Side-chain substitutions in a nanobody against a phage gp6-like connector protein

The surface covered by the nanobody lay on a phage gp6-like head-tail connector protein from an uncultured archaeon. It comprised an exposed helical face, the end of another helix, and the loops following each.

Target sequence: MATIFNTPQDVERAIAVIEWSRQYMEMNQAHISKIEYVQASLLLLRRAAGTTADLPEDRAQLVASTLKNCIKFHDLNSAEPIDPAWVSSLPALQGVRADWF

Starting nanobody sequence: QVQLQESGGGLVAAGGSLRLSCAASGNLKGVVFVGWYRQAPGKERELVASINRRDITNYADSVKGRFTISRDNAKNTVYLAMASLKPEDTAVYYCAALDLPSVRAPASERKPYLYWGQGTQVTVSS

Modelled complex:
Amino acid sequence: MATIFNTPQDVERAIAVIEWSRQYMEMNQAHISKIEYVQASLLLLRRAAGTTADLPEDRAQLVASTLKNCIKFHDLNSAEPIDPAWVSSLPALQGVRADWF
Amino acid sequence: QVQLQESGGGLVAAGGSLRLSCAASGNLKGVVFVGWYRQAPGKERELVASINRRDITNYADSVKGRFTISRDNAKNTVYLAMASLKPEDTAVYYCAALDLPSVRAPASERKPYLYWGQGTQVTVSS
Repeated sequence: MATIFNTPQDVERAIAVIEWSRQYMEMNQAHISKIEYVQASLLLLRRAAGTTADLPEDRAQLVASTLKNCIKFHDLNSAEPIDPAWVSSLPALQGVRADWF
Repeated sequence: QVQLQESGGGLVAAGGSLRLSCAASGNLKGVVFVGWYRQAPGKERELVASINRRDITNYADSVKGRFTISRDNAKNTVYLAMASLKPEDTAVYYCAALDLPSVRAPASERKPYLYWGQGTQVTVSS
């Protein structure tokens, strides 16, 4: 089991960031090959709402990869950047590759 | 809250060129991209090209190298320059704008909205 998030609020914030990317991809019809990973990560995080989302290692890797790529995607496409202090507070994201976009 | 008006469609011979315009008005603050979509008779509407607030573009494979999307922020207008037109490009072309609310907004207020223009006909004769 692995933990990416410090608080349940981090899980809710991650859901919002990943859902933003899902909505953009769905409407733009871009990056559709990533939609399955995005949907799977949302399912895992929504089931873990109200917790810090302790996940098996492979699922934790999927969620961390999805989140880091969605943070990058959001910052490329939105005028409102994701708070860098929040991203830095999640050390499990440090070594994660953000190369989907 | 967002109004879109397309112009520039018409009849053109194969191999020819057209430039479509999409003039936007209203509250554009939440708009994250503007795209051109097209719908041929009996087919589903498909994305042709899009441009986001950072001028990052995306194109359908069928139009890459022939179509160019661009934006004039001073006029709130997005253009689709179409070159080397083929009969299969015949369709109604729609401009659309995606309003995607802030990730900081409450979940009940994060519903996306896609605004559409009325469409402009492009007909490419063989």

All structures and outcomes were computed, and none was checked by experiment. Numbering ran sequentially along each chain, without an antibody scheme. Substitutions were always made in the nanobody, and each candidate was compared with the current lead, initially the starting design.

I56D replaced a CDR2 isoleucine that packed against target L76. The substitution was predicted to be tolerated, with no clear gain or loss. The aspartate held no lasting contact, and binder R54 lost its hydrogen bond to target D75, while binder N52 gained one to target Y24. The isoleucine appeared dispensable, but the lead was unchanged.

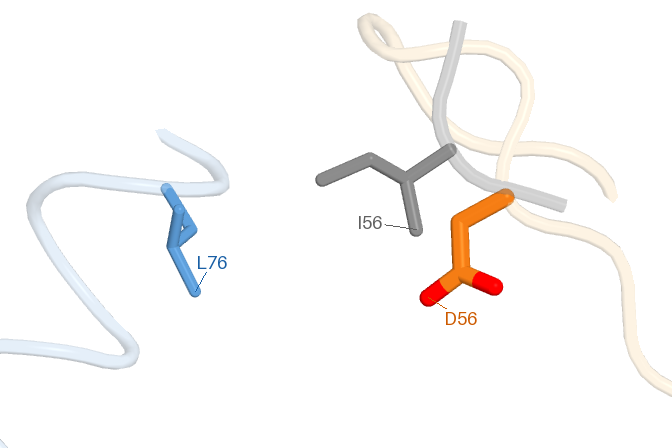
I56D beside target L76, with the old side chain gray, the new one orange and target residues blue. In every panel, a dashed line is a polar contact in that particular model; the discussion ignores those that don't recur across predictions.

R54Y changed a CDR2 arginine that packed on target L76 and hydrogen-bonded to the backbone of D75 and L76. This candidate was predicted to be advantageous and became the current lead. The tyrosine lay against target L76, N77 and S78 and bonded to the S78 backbone, while binder R53 gained packing on N77. A broad ring probably covered this helix end better than a flexible arginine.

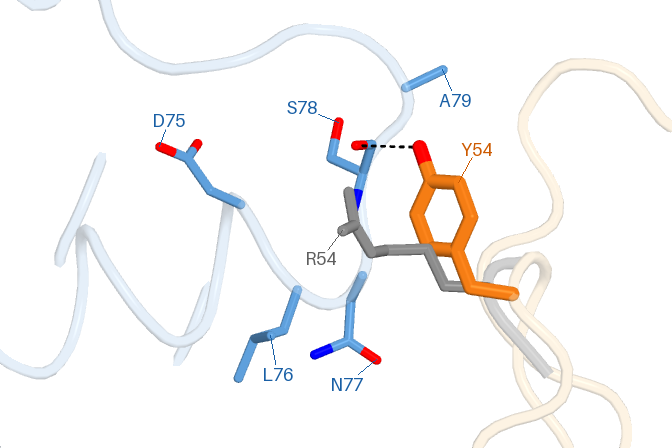
R54Y with target residues D75 to A79.

K29F altered a CDR1 lysine that had no persistent target contact. The prediction was that it was tolerated, and the lead stayed in place. The phenylalanine only grazed target A79, and binder N58 gained a hydrogen bond to target H31, apparently too little to matter.

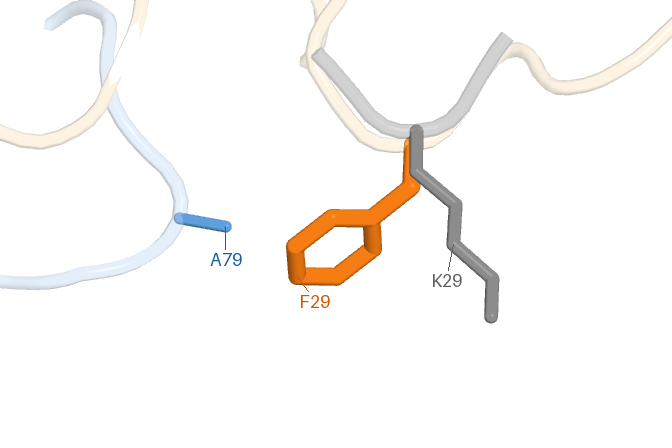
K29F near target A79.

S50D+L98R+R104K+P112L combined changes in CDR2 and CDR3. Binder S50 had hydrogen-bonded to target N28, L98 and P112 had packed on target M27 and Q23 respectively, and R104 had formed a salt bridge with target E80 and a bond to the P81 backbone. The combination was predicted to be severely damaging and was dropped. No reliable pose emerged. Charge beside the nonpolar M27 was a plausible cause, although no substitution could be singled out.

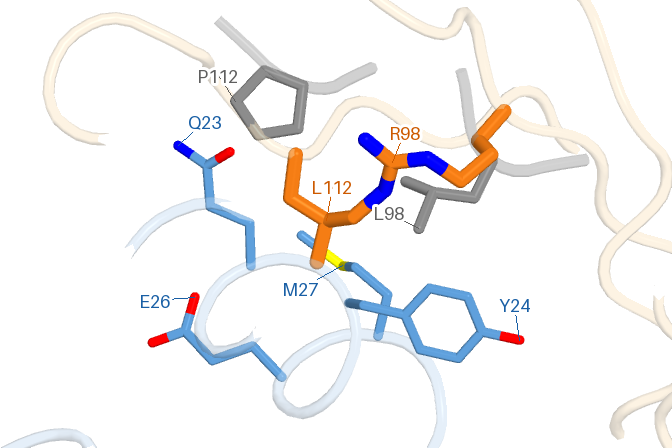
L98R and P112L laid onto the earlier pose, with target Q23, Y24, E26 and M27.

Y54S removed the ring that covered target L76, N77 and S78. It was predicted to be damaging, so the tyrosine stayed. Serine made only a hydrogen bond to the L76 backbone, and binder N52 lost its own bond there. With both arginine and serine behind tyrosine, broad packing seemed more valuable here than hydrogen bonding alone.

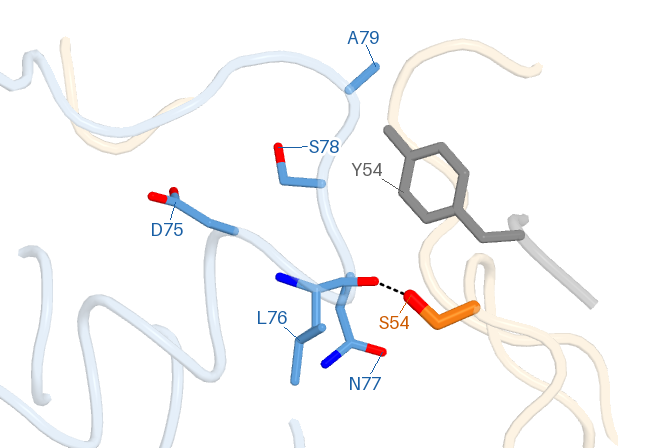
Y54S with target residues D75 to A79.

L98F enlarged the CDR3 leucine resting on target M27. The larger side chain was predicted to be tolerated, without displacing the lead. It kept M27 and reached target Q23, suggesting that the site had room for a ring but gained little from it in this setting.

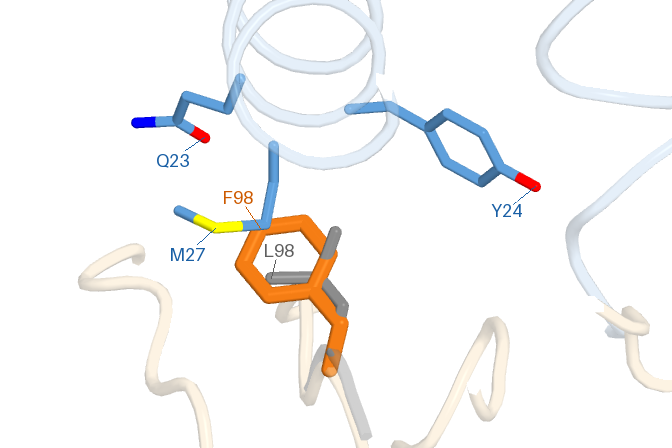
L98F with target Q23, Y24 and M27.

F33W+R53D+L100W+S102Y touched every CDR. Binder F33 had packed on target Y24, M27 and N28, R53 on N77, S78 and A79, and L100 on W20, Q23 and Y24, while S102 had hydrogen-bonded to target E80. Predicted to be highly damaging, the set was discarded. The complex could not be modelled with confidence. The tryptophans may have crowded the helical face, but their effects were inseparable from the others.

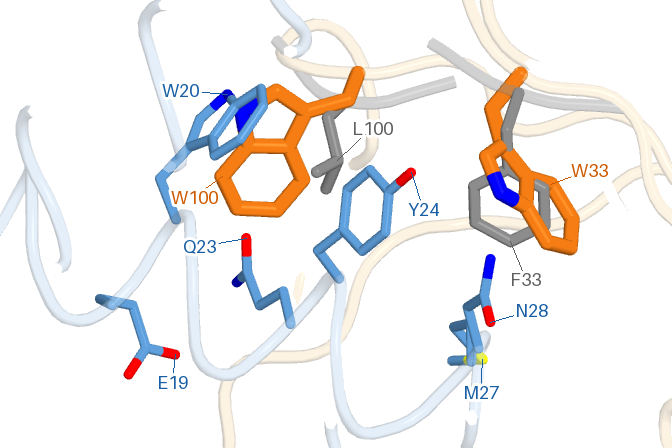
L100W and F33W laid onto the earlier pose, with target E19, W20, Q23, Y24, M27 and N28.

L98R+L100M+S102Y+P112K was confined to CDR3, replacing residues that together packed on target W20, Q23, Y24 and M27 and hydrogen-bonded to E80. This candidate was also predicted to be severely damaging and was not kept. It had no dependable pose. Placing positive charges against a largely nonpolar patch may have contributed, though that was not isolated.

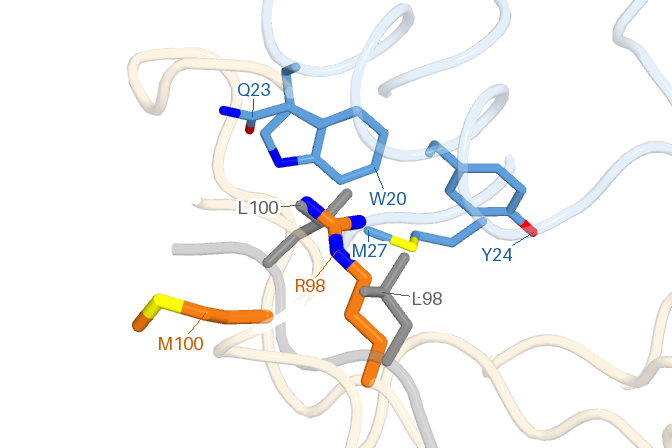
L98R and L100M laid onto the earlier pose, with target W20, Q23, Y24 and M27.

R104P exchanged the CDR3 arginine that paired with target E80 and bonded to the P81 backbone. The prediction marked it as strongly damaging, and the arginine remained. Proline made no stable contact, binder S102 rearranged its hydrogen bonds, and binder R110 left target A16. Proline probably could not reach the target loop and may also have distorted CDR3.

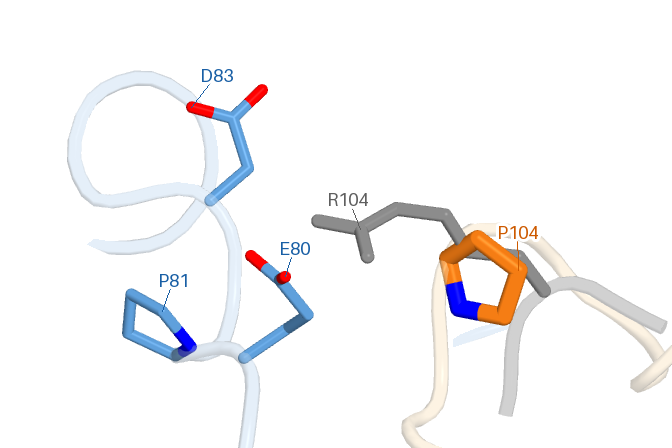
R104P with target E80, P81 and D83.

F33L shrank the CDR1 phenylalanine that lay across target Y24, M27 and N28. Although chemically conservative, it was predicted to be very damaging and was set aside. Leucine retained Y24 and N28 but missed M27, suggesting that the full span of the ring was needed.

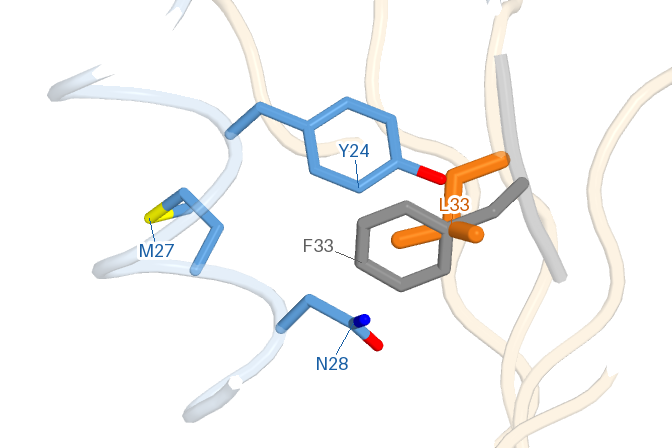
F33L with target Y24, M27 and N28.

K29F+G30H+L98F+V103P joined changes in CDR1 and CDR3. Binder K29 and G30 had no regular contacts, L98 packed on target M27, and V103 on target A16 and W20. Together they were predicted to be advantageous, and this candidate became the current lead.

Binder F29 now packed on target A79 and E80, and F98 on Q23 and M27, while H30 made no lasting contact. Binder P103 kept target A16 and W20 and added V17 and H74. The gain came despite the loss of the S102 and R104 bonds to target E80 and of R110 packing on A16. Because K29F and L98F had each been neutral alone, a snug proline between the helices was an attractive explanation, but G30H or cooperation among the substitutions could not be excluded.

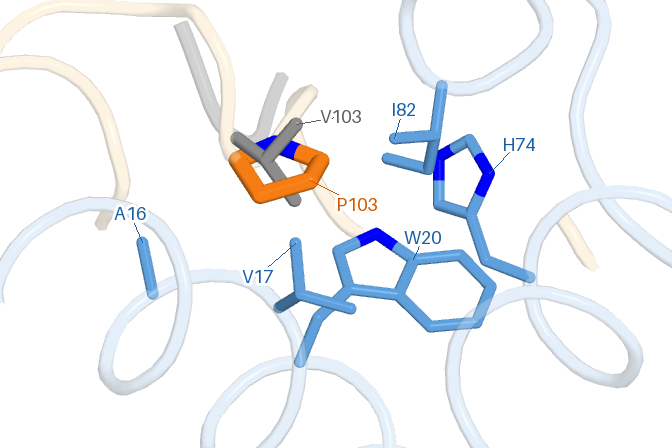
V103P with target A16, V17, W20, H74 and I82.

F33L+N52Y+R53M+P103M altered the ring on target Y24, M27 and N28, the asparagine bonded to L76 and N77, the arginine along N77 to A79, and the proline against A16, V17, W20 and H74. The result was predicted to be severely damaging, and the lead stood. No trustworthy pose was obtained. F33L had been costly alone in an earlier lead, so little could be inferred about the rest.

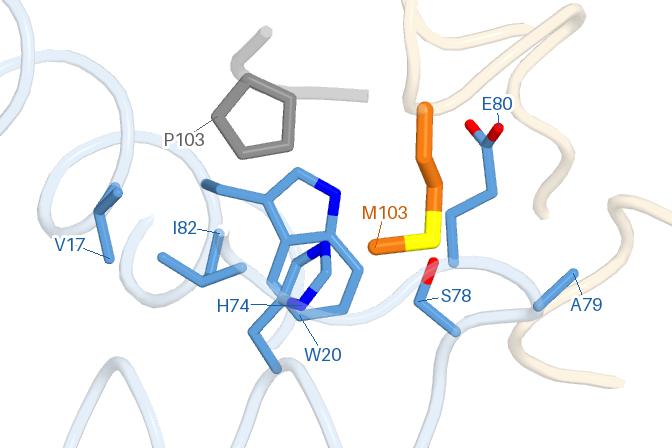
P103M laid onto the earlier pose, with target V17, W20, H74, S78, A79, E80 and I82.

F98P replaced the CDR3 ring that packed on target Q23 and M27. Proline was predicted to be highly damaging here and was not adopted. The pose became uncertain, perhaps because proline both removed packing and constrained the backbone at the base of CDR3.

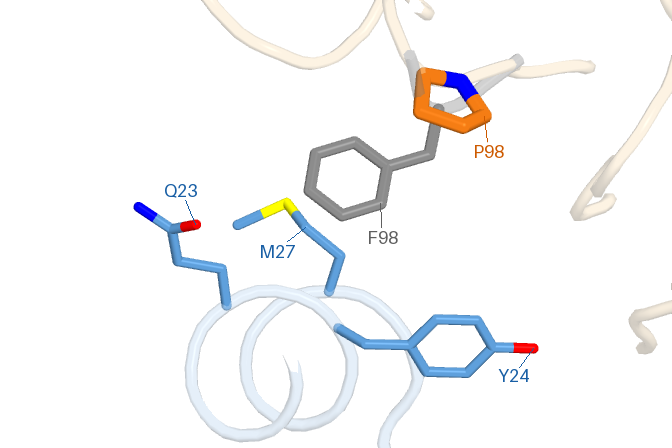
F98P laid onto the earlier pose, with target Q23, Y24 and M27.

F98M put a flexible nonpolar chain in place of the same ring on target Q23 and M27. It too was predicted to be strongly damaging, and phenylalanine was retained. Methionine packed on target Y24 and M27 but not Q23. These contacts did not explain so large a penalty, since leucine had served earlier without reaching Q23.

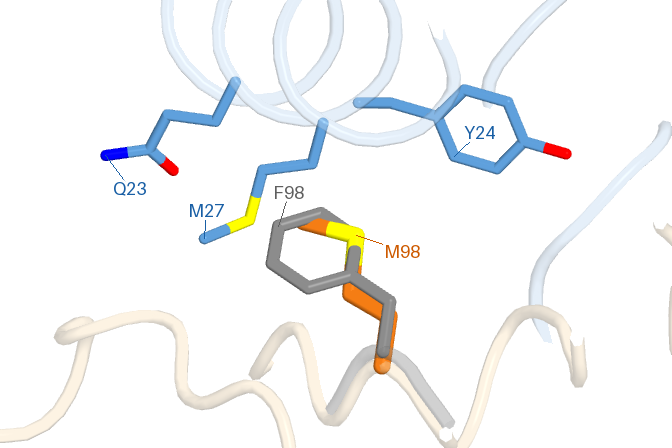
F98M with target Q23, Y24 and M27.

F29N changed the CDR1 phenylalanine lying on target A79 and E80. The substitution was predicted to be damaging and was not carried forward. Asparagine lost touch with the target, and new hydrogen bonds from binder N58 and R104 evidently did not compensate. The ring, neutral when it had only grazed A79, appeared useful once it rested on this loop.

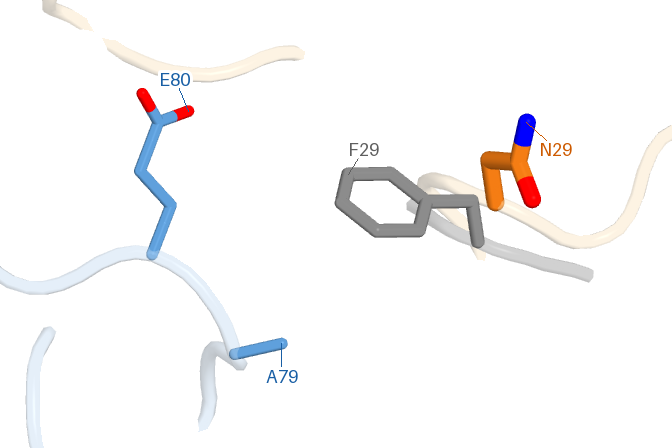
F29N with target A79 and E80.

F33I substituted a branched side chain for the ring on target Y24, M27 and N28. The prediction was again severely damaging, leaving the lead unchanged. Like leucine, isoleucine missed M27, and binder framework residue Y37 also lost its hydrogen bond to the M27 backbone. A restored salt bridge between binder R104 and target E80 did not rescue it, reinforcing the likely importance of covering M27.

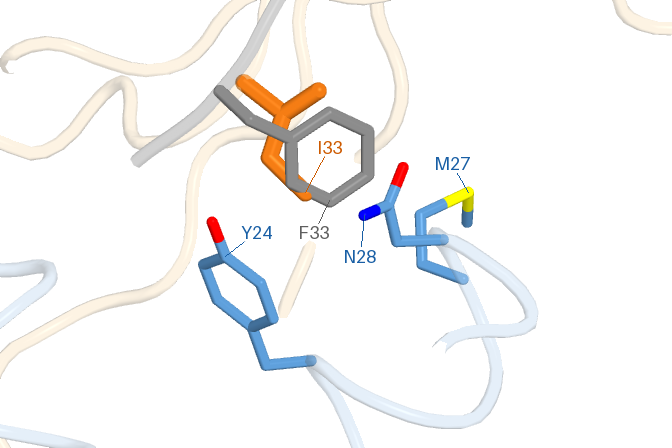
F33I with target Y24, M27 and N28.

R110Q replaced a CDR3 arginine that only brushed target A16 and Q23. This candidate was predicted to be damaging, and the arginine was kept. Glutamine packed on target W20 and hydrogen-bonded to Q23, while binder A105 and A107 gained packing on target E12 and A16 respectively. The added contacts did not account for the decline.

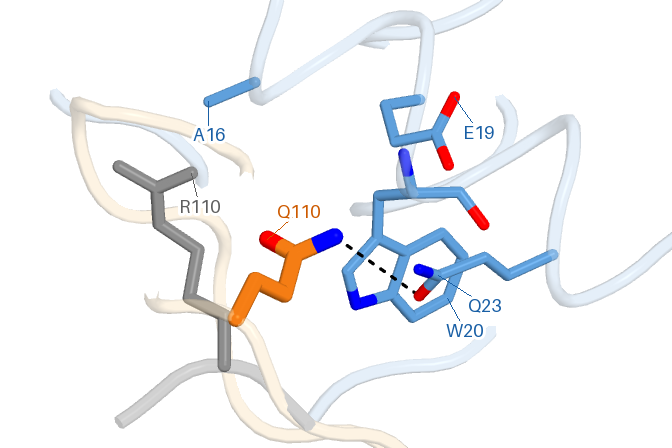
R110Q with target A16, E19, W20 and Q23.

R104H changed a CDR3 arginine that, in the current lead, made only glancing contact with target P81 and D83. Histidine was predicted to be advantageous and gave a new lead. It packed on target R13, I82 and D83 and hydrogen-bonded to the D83 backbone. A compact polar ring probably fitted this spot better than an arginine that no longer paired with E80.

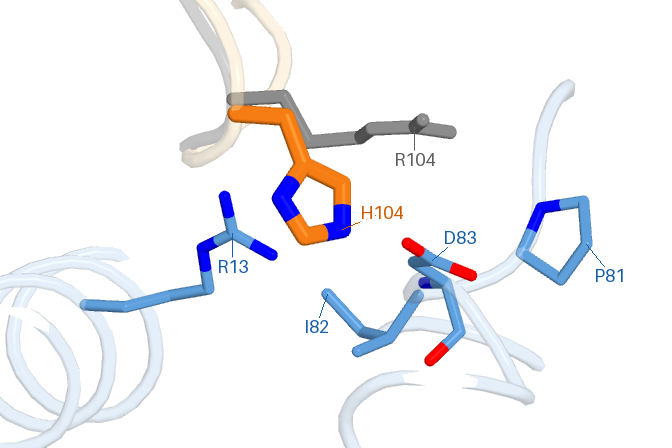
R104H with target R13, P81, I82 and D83.

F98R introduced a charge in place of the ring, which now packed on target Q23, Y24 and M27. It was predicted to be severely damaging and was rejected. No credible pose was found, consistent with the cost of burying a charge against this patch and with both earlier combinations containing L98R.

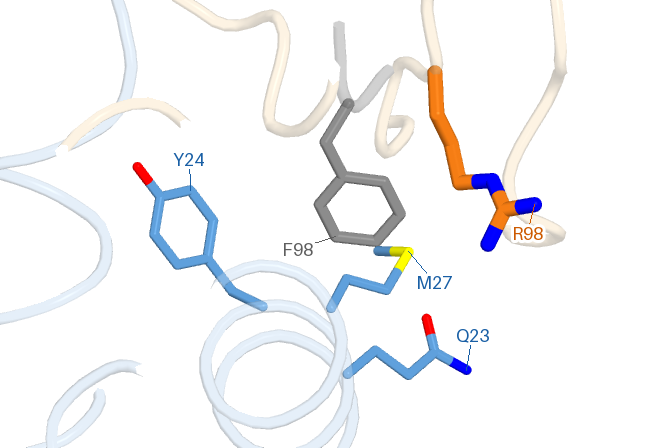
F98R laid onto the earlier pose, with target Q23, Y24 and M27.

The best design overall was the R104H candidate, which carried K29F+G30H+R54Y+L98F+V103P+R104H. Its interface was modelled with confidence and was predicted to be far better than that of the starting nanobody.

Final nanobody sequence: QVQLQESGGGLVAAGGSLRLSCAASGNLFHVVFVGWYRQAPGKERELVASINRYDITNYADSVKGRFTISRDNAKNTVYLAMASLKPEDTAVYYCAAFDLPSPHAPASERKPYLYWGQGTQVTVSS

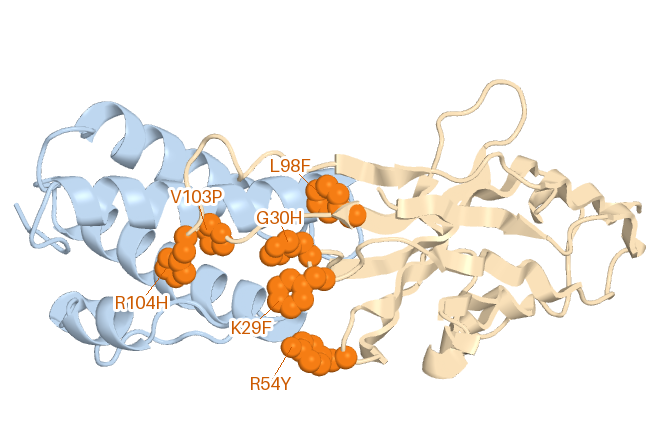
The final complex, with the target pale blue, the nanobody pale orange and side chains that differ from the start as orange spheres.

Taken together, the predictions favored close nonpolar packing over target W20, Q23, Y24 and M27. This meant phenylalanine at binder position 33 and phenylalanine, or in an earlier lead leucine, at 98, alongside L100, which was never varied alone. Around target L76 to E80 they favored rings, with tyrosine at binder 54 and, in the later setting, phenylalanine at 29. Proline at 103 fitted against target V17, W20 and H74, although its contribution was not isolated, and histidine at 104 suited R13, I82 and D83. Binder Y37, S50 and N52 supplied hydrogen bonds to target M27, N28, L76 and N77 but were not tested singly.

The predictions disfavored smaller aliphatic residues at binder 33, arginine, proline or methionine at 98, small polar residues at 29 and 54, proline at 104 and glutamine at 110. They favored well-fitted rings and did not require the salt bridge to target E80.